User: The target is a DUF305 domain-containing protein from Methylobacterium.

Target sequence: MKSDAEDDASTREFKVADSAMMRDMDIPSTGDPEVDFHAHMIPHHNGAVAMAGVALKHAKDPATKAMAPKIVAAQATEISDMEAWLTRHGK

Starting minibinder: MTQEEKRERLARLFNAEARATTREMVAYIRKVGRKQGMTQAQINRAVRLFKRAFAKANARYLAEMLRKLDEAA

Predicted structure:
């Protein structure tokens, strides 16, 4: 197991993005599964979008660099839809 | 170099790199979105969402780097 002190910059950025996503997802459940799904999935997707940025910043592999913006485009549409659902339902 | 000067230099270099990455990602999002048949409005929203999410993550990462810098002092 690699310690934090030995981590490359990319590893540290991925770890911070992952930890931040988990904190943002730590939202009290309402008991309404539709609300809870949308409320938890939005921060999850924001984390994925941030990780795509980390990947583009550090990756050299062309396939990886091409995947990152595809993830952003798809996740942005899903975030938009989930935000709209919450707005329509007063949340 | 003082601790404050070290913090300022670290932030400046990190933020410059983040801005360059953002410009590159924005160009890619526009290219991918057009190929996938997204409207200009959908592309613009994807760009705004990326900028917001990446800036938030970068601010958190920079804060962690600065804390580690202070701990090493």
């Amino acid at each position: 197991m690699k310690s934090d002190a030995e981590d490359d910059a990319s590893t540290r950025e991925f770890k911070v993005a992952d930890s931040a996503m988990m904190r943002d997802m730590d939202i009290p459940s309402t008991g309404d599964p539709e609300v809870d799904f949308h409320a938890h999935m939005i921060p999850h997707h924001n984390g994925a979008v941030a990780m795509a940025g980390v990947a583009l910043k550090h990756a050299k592999d062309p396939a990886t660099k091409a995947m990152a913006p595809k993830i952003v485009a798809a996740q942005a549409t899903e975030i938009s839809d989930m935000e709209a659902w919450l707005t329509r339902h007063g949340k | 170099m003082t601790q404050e000067e070290k913090r300022e230099r670290l932030a400046r270099l990190f933020n410059a790199e983040a801005r360059a990455t953002t410009r590159e990602m924005v160009a890619y999002i526009r290219k991918v979105g057009r190929k996938q048949g997204m409207t200009q409005a959908q592309i613009n929203r994807a760009v705004r969402l990326f900028k917001r999410a990446f800036a938030k993550a970068n601010a958190r990462y920079l804060a962690e780097m600065l804390r580690k810098l202070d701990e090493a002092a």

None of these binders has been made or assayed, so every structure and effect on binding is a prediction.

What happens if the binder takes I29→R, L49→A and A57→E?

Model: This candidate is predicted to be very harmful, and no reliable complex emerges. In the template, meaning the best design so far, I29 rests on the target's V72 and L49 on its A76 and I79, while A57 grazes its A50. Adding charges and shortening the leucine probably spoils this nonpolar fit, though the mutations cannot be judged separately.

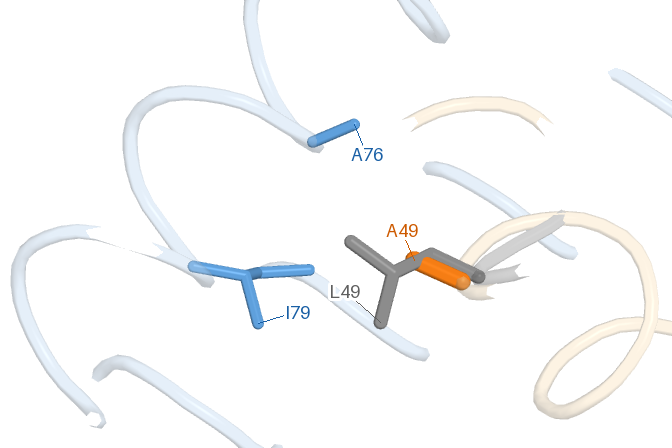
L49→A by the target's A76 and I79, overlaid on the template's pose, with the old side chain gray, the new one orange and target residues blue. Here and below, any dashes link polar atoms that lie close in one sampled model; the text counts only contacts that most of the models share.

User: How about A53→Y, F54→L and Y61→Q?

Model: The set is predicted to be strongly harmful, leaving the binding mode uncertain. On the second helix, A53 sits against the target's V49 and F54 against its G53. Y61 touches the target's R12, E13 and V16, with a hydrogen bond to R12. Tyrosine may crowd position 53, while the other mutations give up aromatic surface.

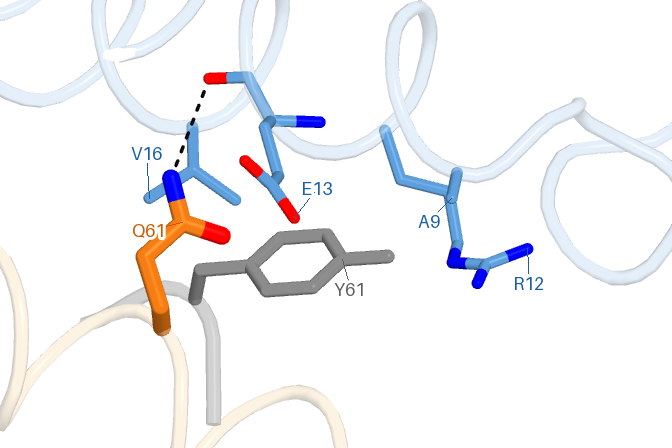
Y61→Q beside the target's A9, R12, E13 and V16.

User: And A46→Y, F54→H and A57→W?

Model: These are predicted to be very harmful too, with no dependable pose. A46 only brushes the target's V72 and A76, as A57 does its A50, but light contact need not mean room for a ring. Histidine also brings polarity to the spot over the target's G53.

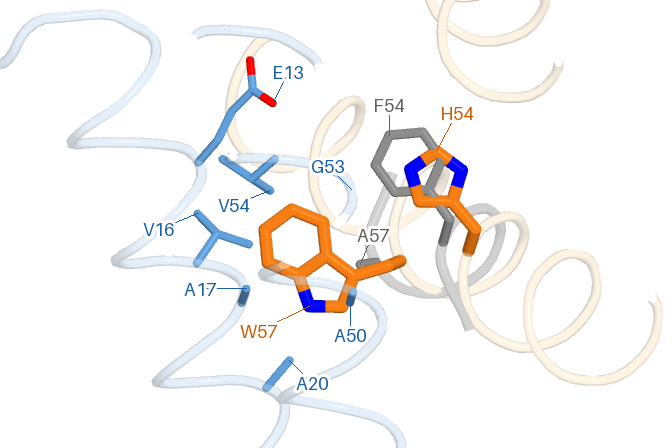
A57→W and F54→H on the template's pose, near the target's A20, A50, G53 and V54.

User: What do T21→D, A53→R and K68→D do?

Model: Together they are predicted to be severely harmful, and the binder finds no clear placement. T21 lies against the target's K57, and K68 has glancing contact with its D4 and R12. Aspartate might seem to suit a lysine neighbor, but it is poor in helices, and arginine may fit badly where A53 meets the target's V49.

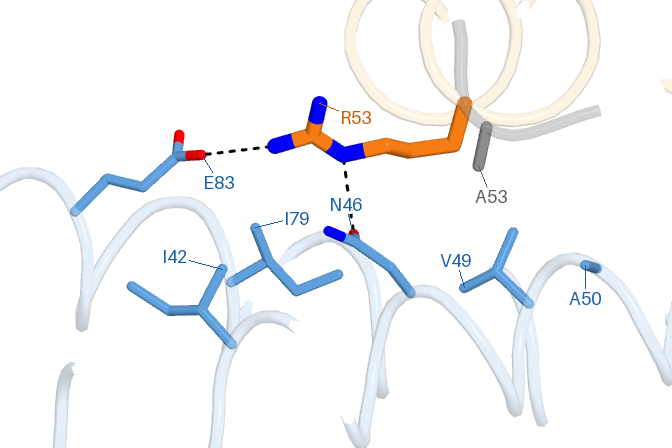
A53→R among the target's N46, V49, A50 and I79.

User: Suppose we use T21→W, L49→V and Y61→K.

Model: That is predicted to be very harmful, without a trustworthy complex. Tryptophan adds bulk by the target's K57, and valine has less reach toward its A76 and I79. Lysine trades the ring of Y61 for a positive charge near the target's R12. Any of these could contribute.

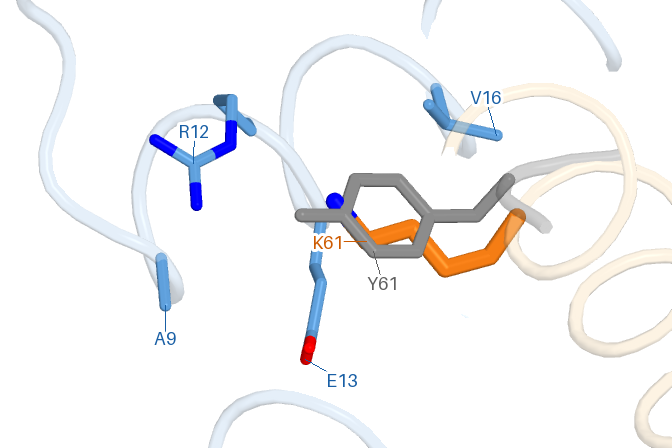
Y61→K with the target's A9, R12, E13 and V16.

User: What about V32→R, R45→Q and L49→Q?

Model: The combination is predicted to be highly harmful, and its pose is unresolved. R45 hardly reaches the target's S80, so the other mutations are likelier causes. Arginine replaces a valine lying on the target's P69 and K70, risking repulsion from that lysine, and glutamine puts an amide on its nonpolar A76 and I79.

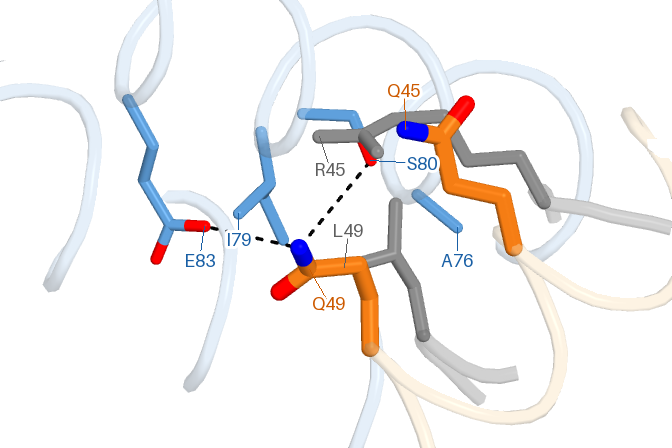
L49→Q and R45→Q near the target's A76, I79, S80 and E83.

User: How does the binder fare with E17→N, R45→K and L49→F?

Model: The predicted effect is very harmful, with no credible docking. Asparagine cannot keep E17's salt bridge to the target's K57, whereas R45→K is a mild change at the margin. Phenylalanine stays hydrophobic, but its rigid ring may not suit the target's A76 and I79.

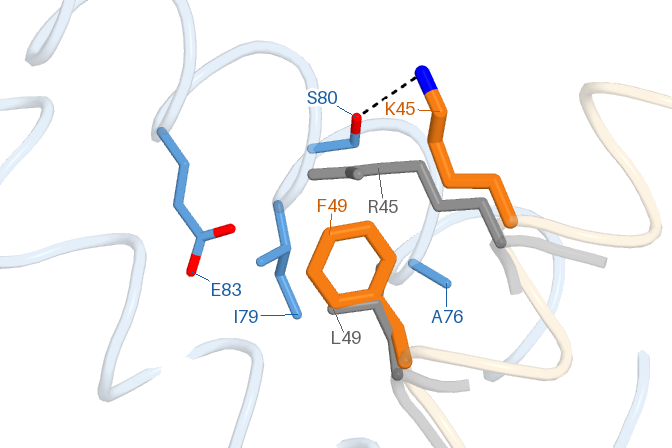
L49→F and R45→K facing the target's A76, I79, S80 and E83.

User: What does F54→Y do alone?

Model: It is predicted to be very harmful. The ring still covers the target's G53, but the binder's K56 loses its salt bridge with the target's D24. Glycine lets a ring come close to the helix backbone, so an extra hydroxyl may be hard to accommodate, although the contacts do not establish that.

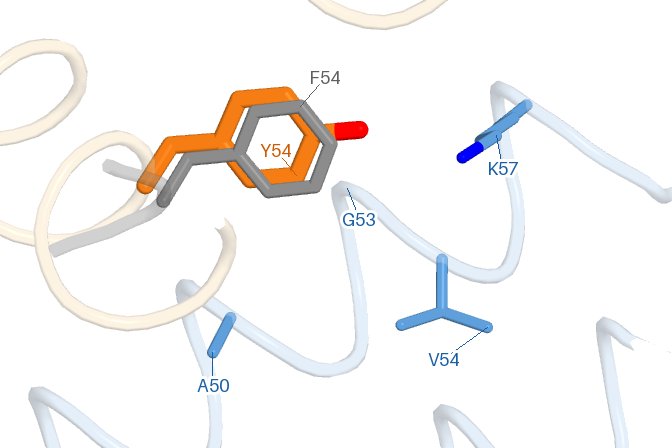
F54→Y by the target's A50, G53, V54 and K57.

User: And M25→H, M38→S and Y61→H?

Model: This candidate is predicted to be strongly harmful and yields no convincing pose. M25, on the first helix, nestles among the target's A52, L56, A68, P69 and V72, an unlikely home for polar histidine. Serine shortens the loop side chain that reaches the target's A73, and Y61's contacts are put at risk too.

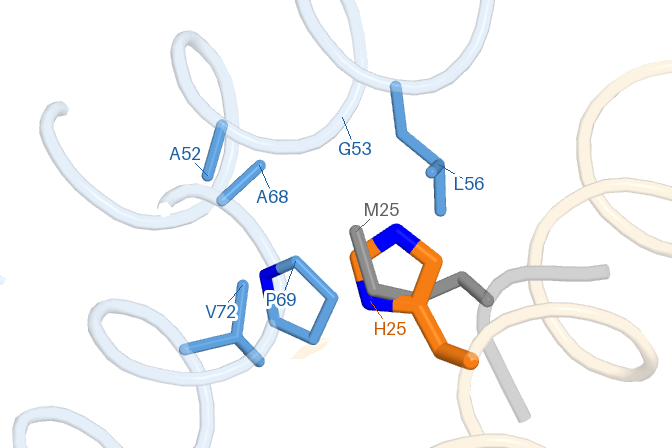
M25→H amid the target's A52, G53, L56, A68, P69 and V72.

User: What about L49→E by itself?

Model: This one mutation is predicted to be very harmful, enough to leave no reliable complex. Leucine covers the target's A76 and I79. Glutamate would presumably have to shed water there, and neither residue can compensate its charge.

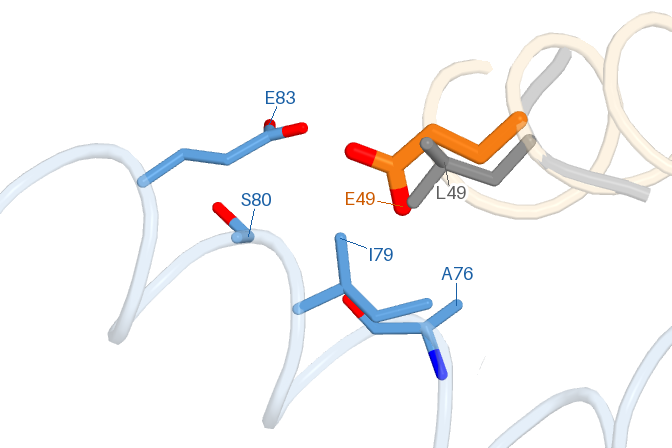
L49→E on the template's pose, near the target's A76, I79, S80 and E83.

User: What happens with Y28→R?

Model: It is predicted to be helpful, and this candidate becomes the template. Like tyrosine, arginine lies against the target's L56 and P69, so a ring appears unnecessary. It also brings a positive charge near the target's K65, which would normally be unfavorable, and the contacts leave the gain unexplained.

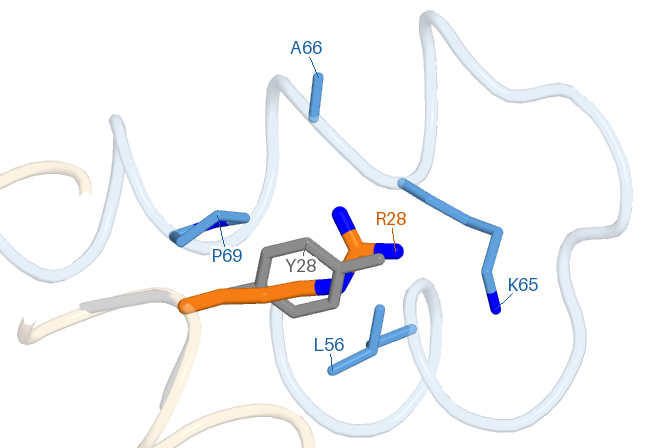
Y28→R beside the target's L56, K65, A66 and P69.

User: And M65→L?

Model: The mutation is predicted to be harmless, making about no difference, and is not kept. The binder's M65 has no consistent contact, and leucine only skims the target's R12, as fits a peripheral position.

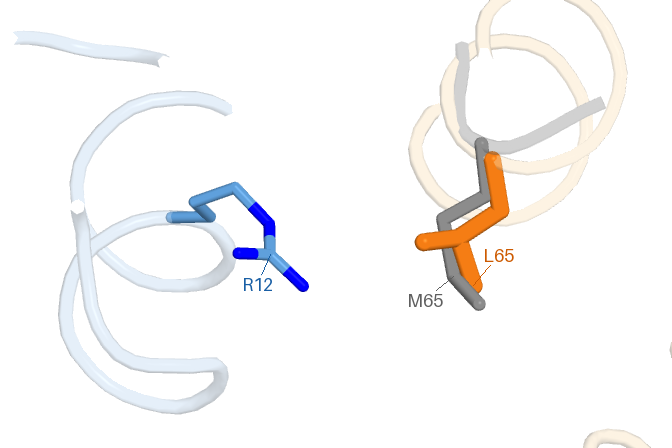
M65→L near the target's R12.

User: What comes of E24→Y, A46→R and L49→R?

Model: They are predicted to be severely harmful, with no settled pose. E24 touches the target's L56 and forms a salt bridge with its K65, which tyrosine cannot do. The arginines put charge by a nonpolar stretch of the target, including V72, A76 and I79, echoing the problem suggested by L49→E.

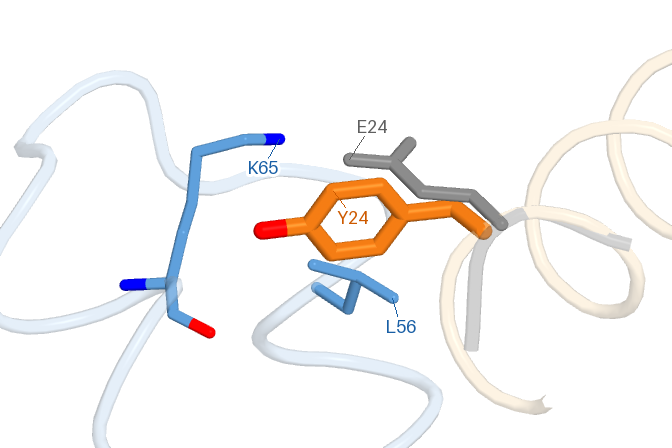
E24→Y on the template's pose, with the target's L56 and K65.

User: How about M25→F, A46→F and Y61→K?

Model: This set is predicted to be very harmful, and the complex is again uncertain. Phenylalanine may lack methionine's ability to bend among the target's L56, P69 and V72, or may be too large in place of A46. Lysine again replaces Y61 near the target's R12, so the cause stays open.

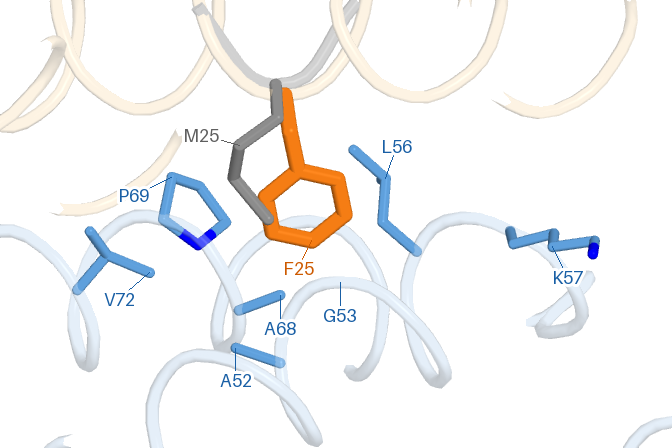
M25→F on the template's pose, among the target's A52, L56, A68, P69 and V72.

User: What about R28→L, A59→R and Y61→M?

Model: Together they are predicted to be helpful, and all enter the template. Leucine keeps the contacts with the target's L56 and P69 without a charge near its K65. Methionine stays on the target's E13 and V16 but gives up R12, hydrogen bond included. Position 59 has no steady contact before or after. Elsewhere, the binder's E64 picks up the target's V16, while F54 loses touch with its V54. Relief of repulsion is plausible, but no mutation can take the credit alone.

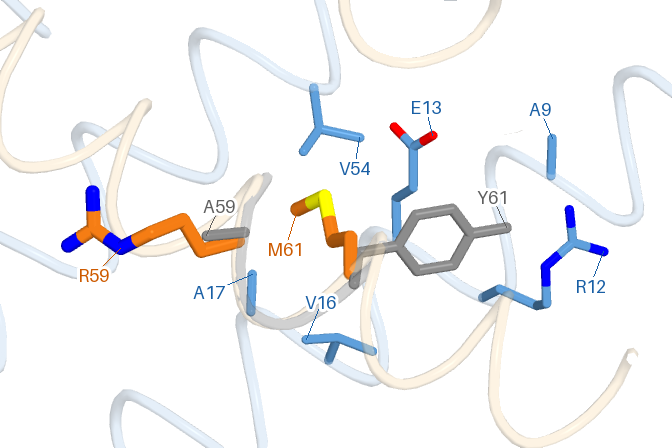
Y61→M and A59→R, with the target's R12, E13, V16 and V54.

User: And V32→A, F54→L and R60→Q?

Model: These are predicted to be highly harmful, giving no dependable pose. Alanine offers less surface to the target's P69 and K70, and leucine removes the flat ring over its G53. R60 rests on the target's A20 and lies near its like-charged R23, while forming a salt bridge to its D24 that glutamine cannot keep.

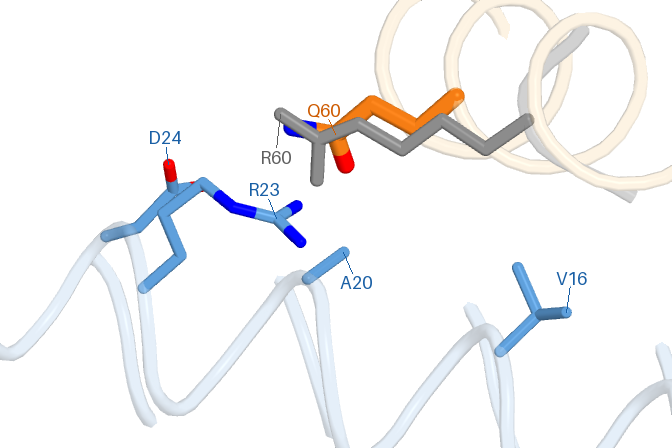
R60→Q by the target's V16, A20, R23 and D24.

User: What do L49→M, R60→Q and M65→L do?

Model: The trio is predicted to be helpful and is carried into the template. Methionine keeps the target's A76 and I79 covered and also reaches its V49. Glutamine only brushes the target's V16, A20 and R23, dropping both the D24 salt bridge and the repulsion from R23. Position 65 still just skims the target's R12. Since M65→L was neutral earlier, the gain more likely comes from the other mutations, and the previous candidate probably suffered from V32→A or F54→L.

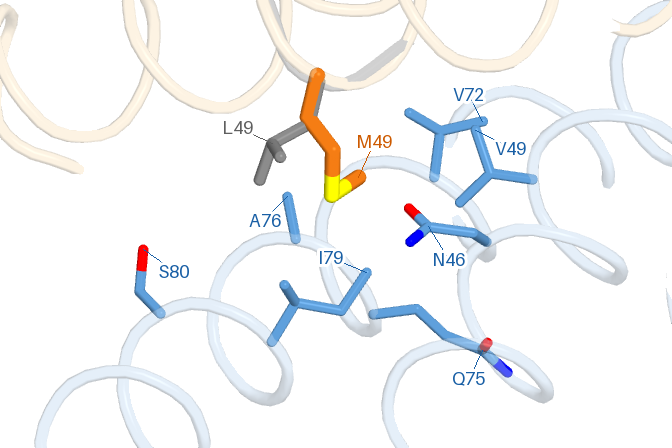
L49→M among the target's V49, V72, A76 and I79.

User: What does M25→A do?

Model: It is predicted to be harmful. Of methionine's contacts with the target's A52, L56, A68, P69 and V72, only a faint touch on L56 survives. The binder's E24 and L28 also lose L56, although I29 gains the target's P69. Alanine seems to leave the patch underfilled.

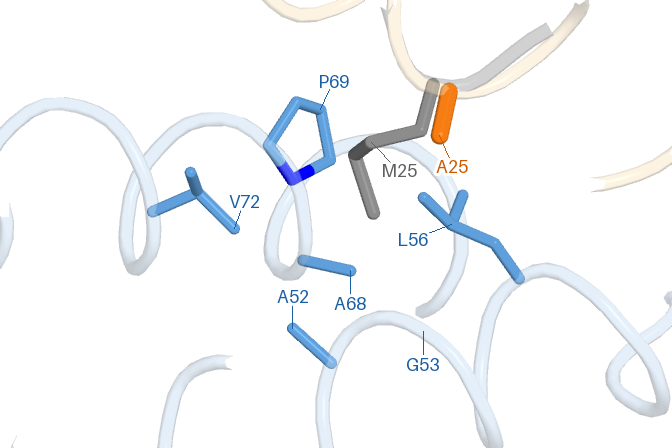
M25→A with the target's A52, G53, L56, A68, P69 and V72.

User: And M25→V?

Model: Valine is predicted to be very harmful, more so than alanine. The binder shifts, and position 25 leaves methionine's patch for the target's G53. E17 and T21 lose the target's K57, and E24 its L56. E17 instead pairs with the target's R12, near its like-charged E13, to which T21 now hydrogen-bonds. Valine probably lacks the needed reach, and its branching near the backbone may add an awkward fit.

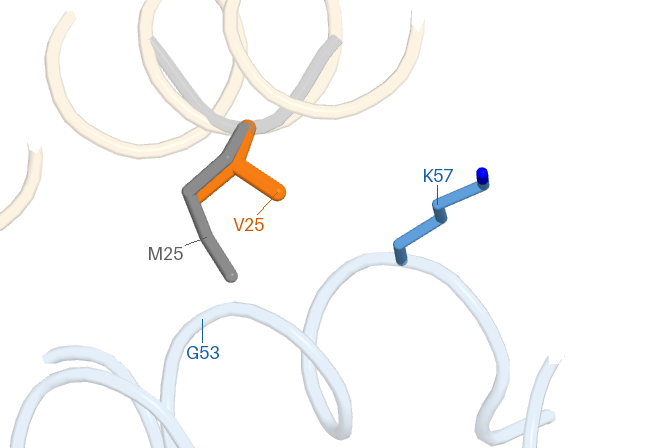
M25→V with the target's G53 and K57, the earlier binder overlaid on the new pose.

User: Which design is best overall, and what does this target want?

Model: The best carries Y28→L, L49→M, A59→R, R60→Q, Y61→M and M65→L. It is predicted to be far better than the start, with a confidently modelled interface.

Its sequence is: MTQEEKRERLARLFNAEARATTREMVALIRKVGRKQGMTQAQINRAVRMFKRAFAKANRQMLAELLRKLDEAA

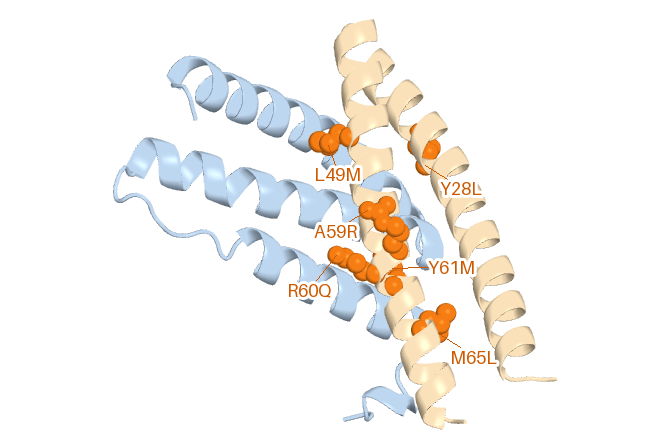
The whole final complex, with the target pale blue, the binder pale orange and side chains that differ from the start as orange spheres.

The predictions favor a largely nonpolar face across both binder helices. The clearest preferences are long, flexible methionine at 25, among the target's A52, L56, A68, P69 and V72; phenylalanine at 54, over its G53; and leucine or methionine at 49, on its A76 and I79.

Around these, the binder's L28, I29, V32, M38 and F50 cover the target's surface from V49 to A73, and M61 meets its E13, V16 and V54. E17 and T21 rest against the target's K57, and K56 keeps a salt bridge to its D24. The best design does without the salt bridge from position 60 and the hydrogen bond from 61.

The predictions argue against short side chains at 25, a hydroxyl on the ring at 54 and charge at 49. More tentatively, since these appear only in combinations, they disfavor enlarging the alanines at 46, 53 and 57, or placing glutamine, lysine or histidine at 61.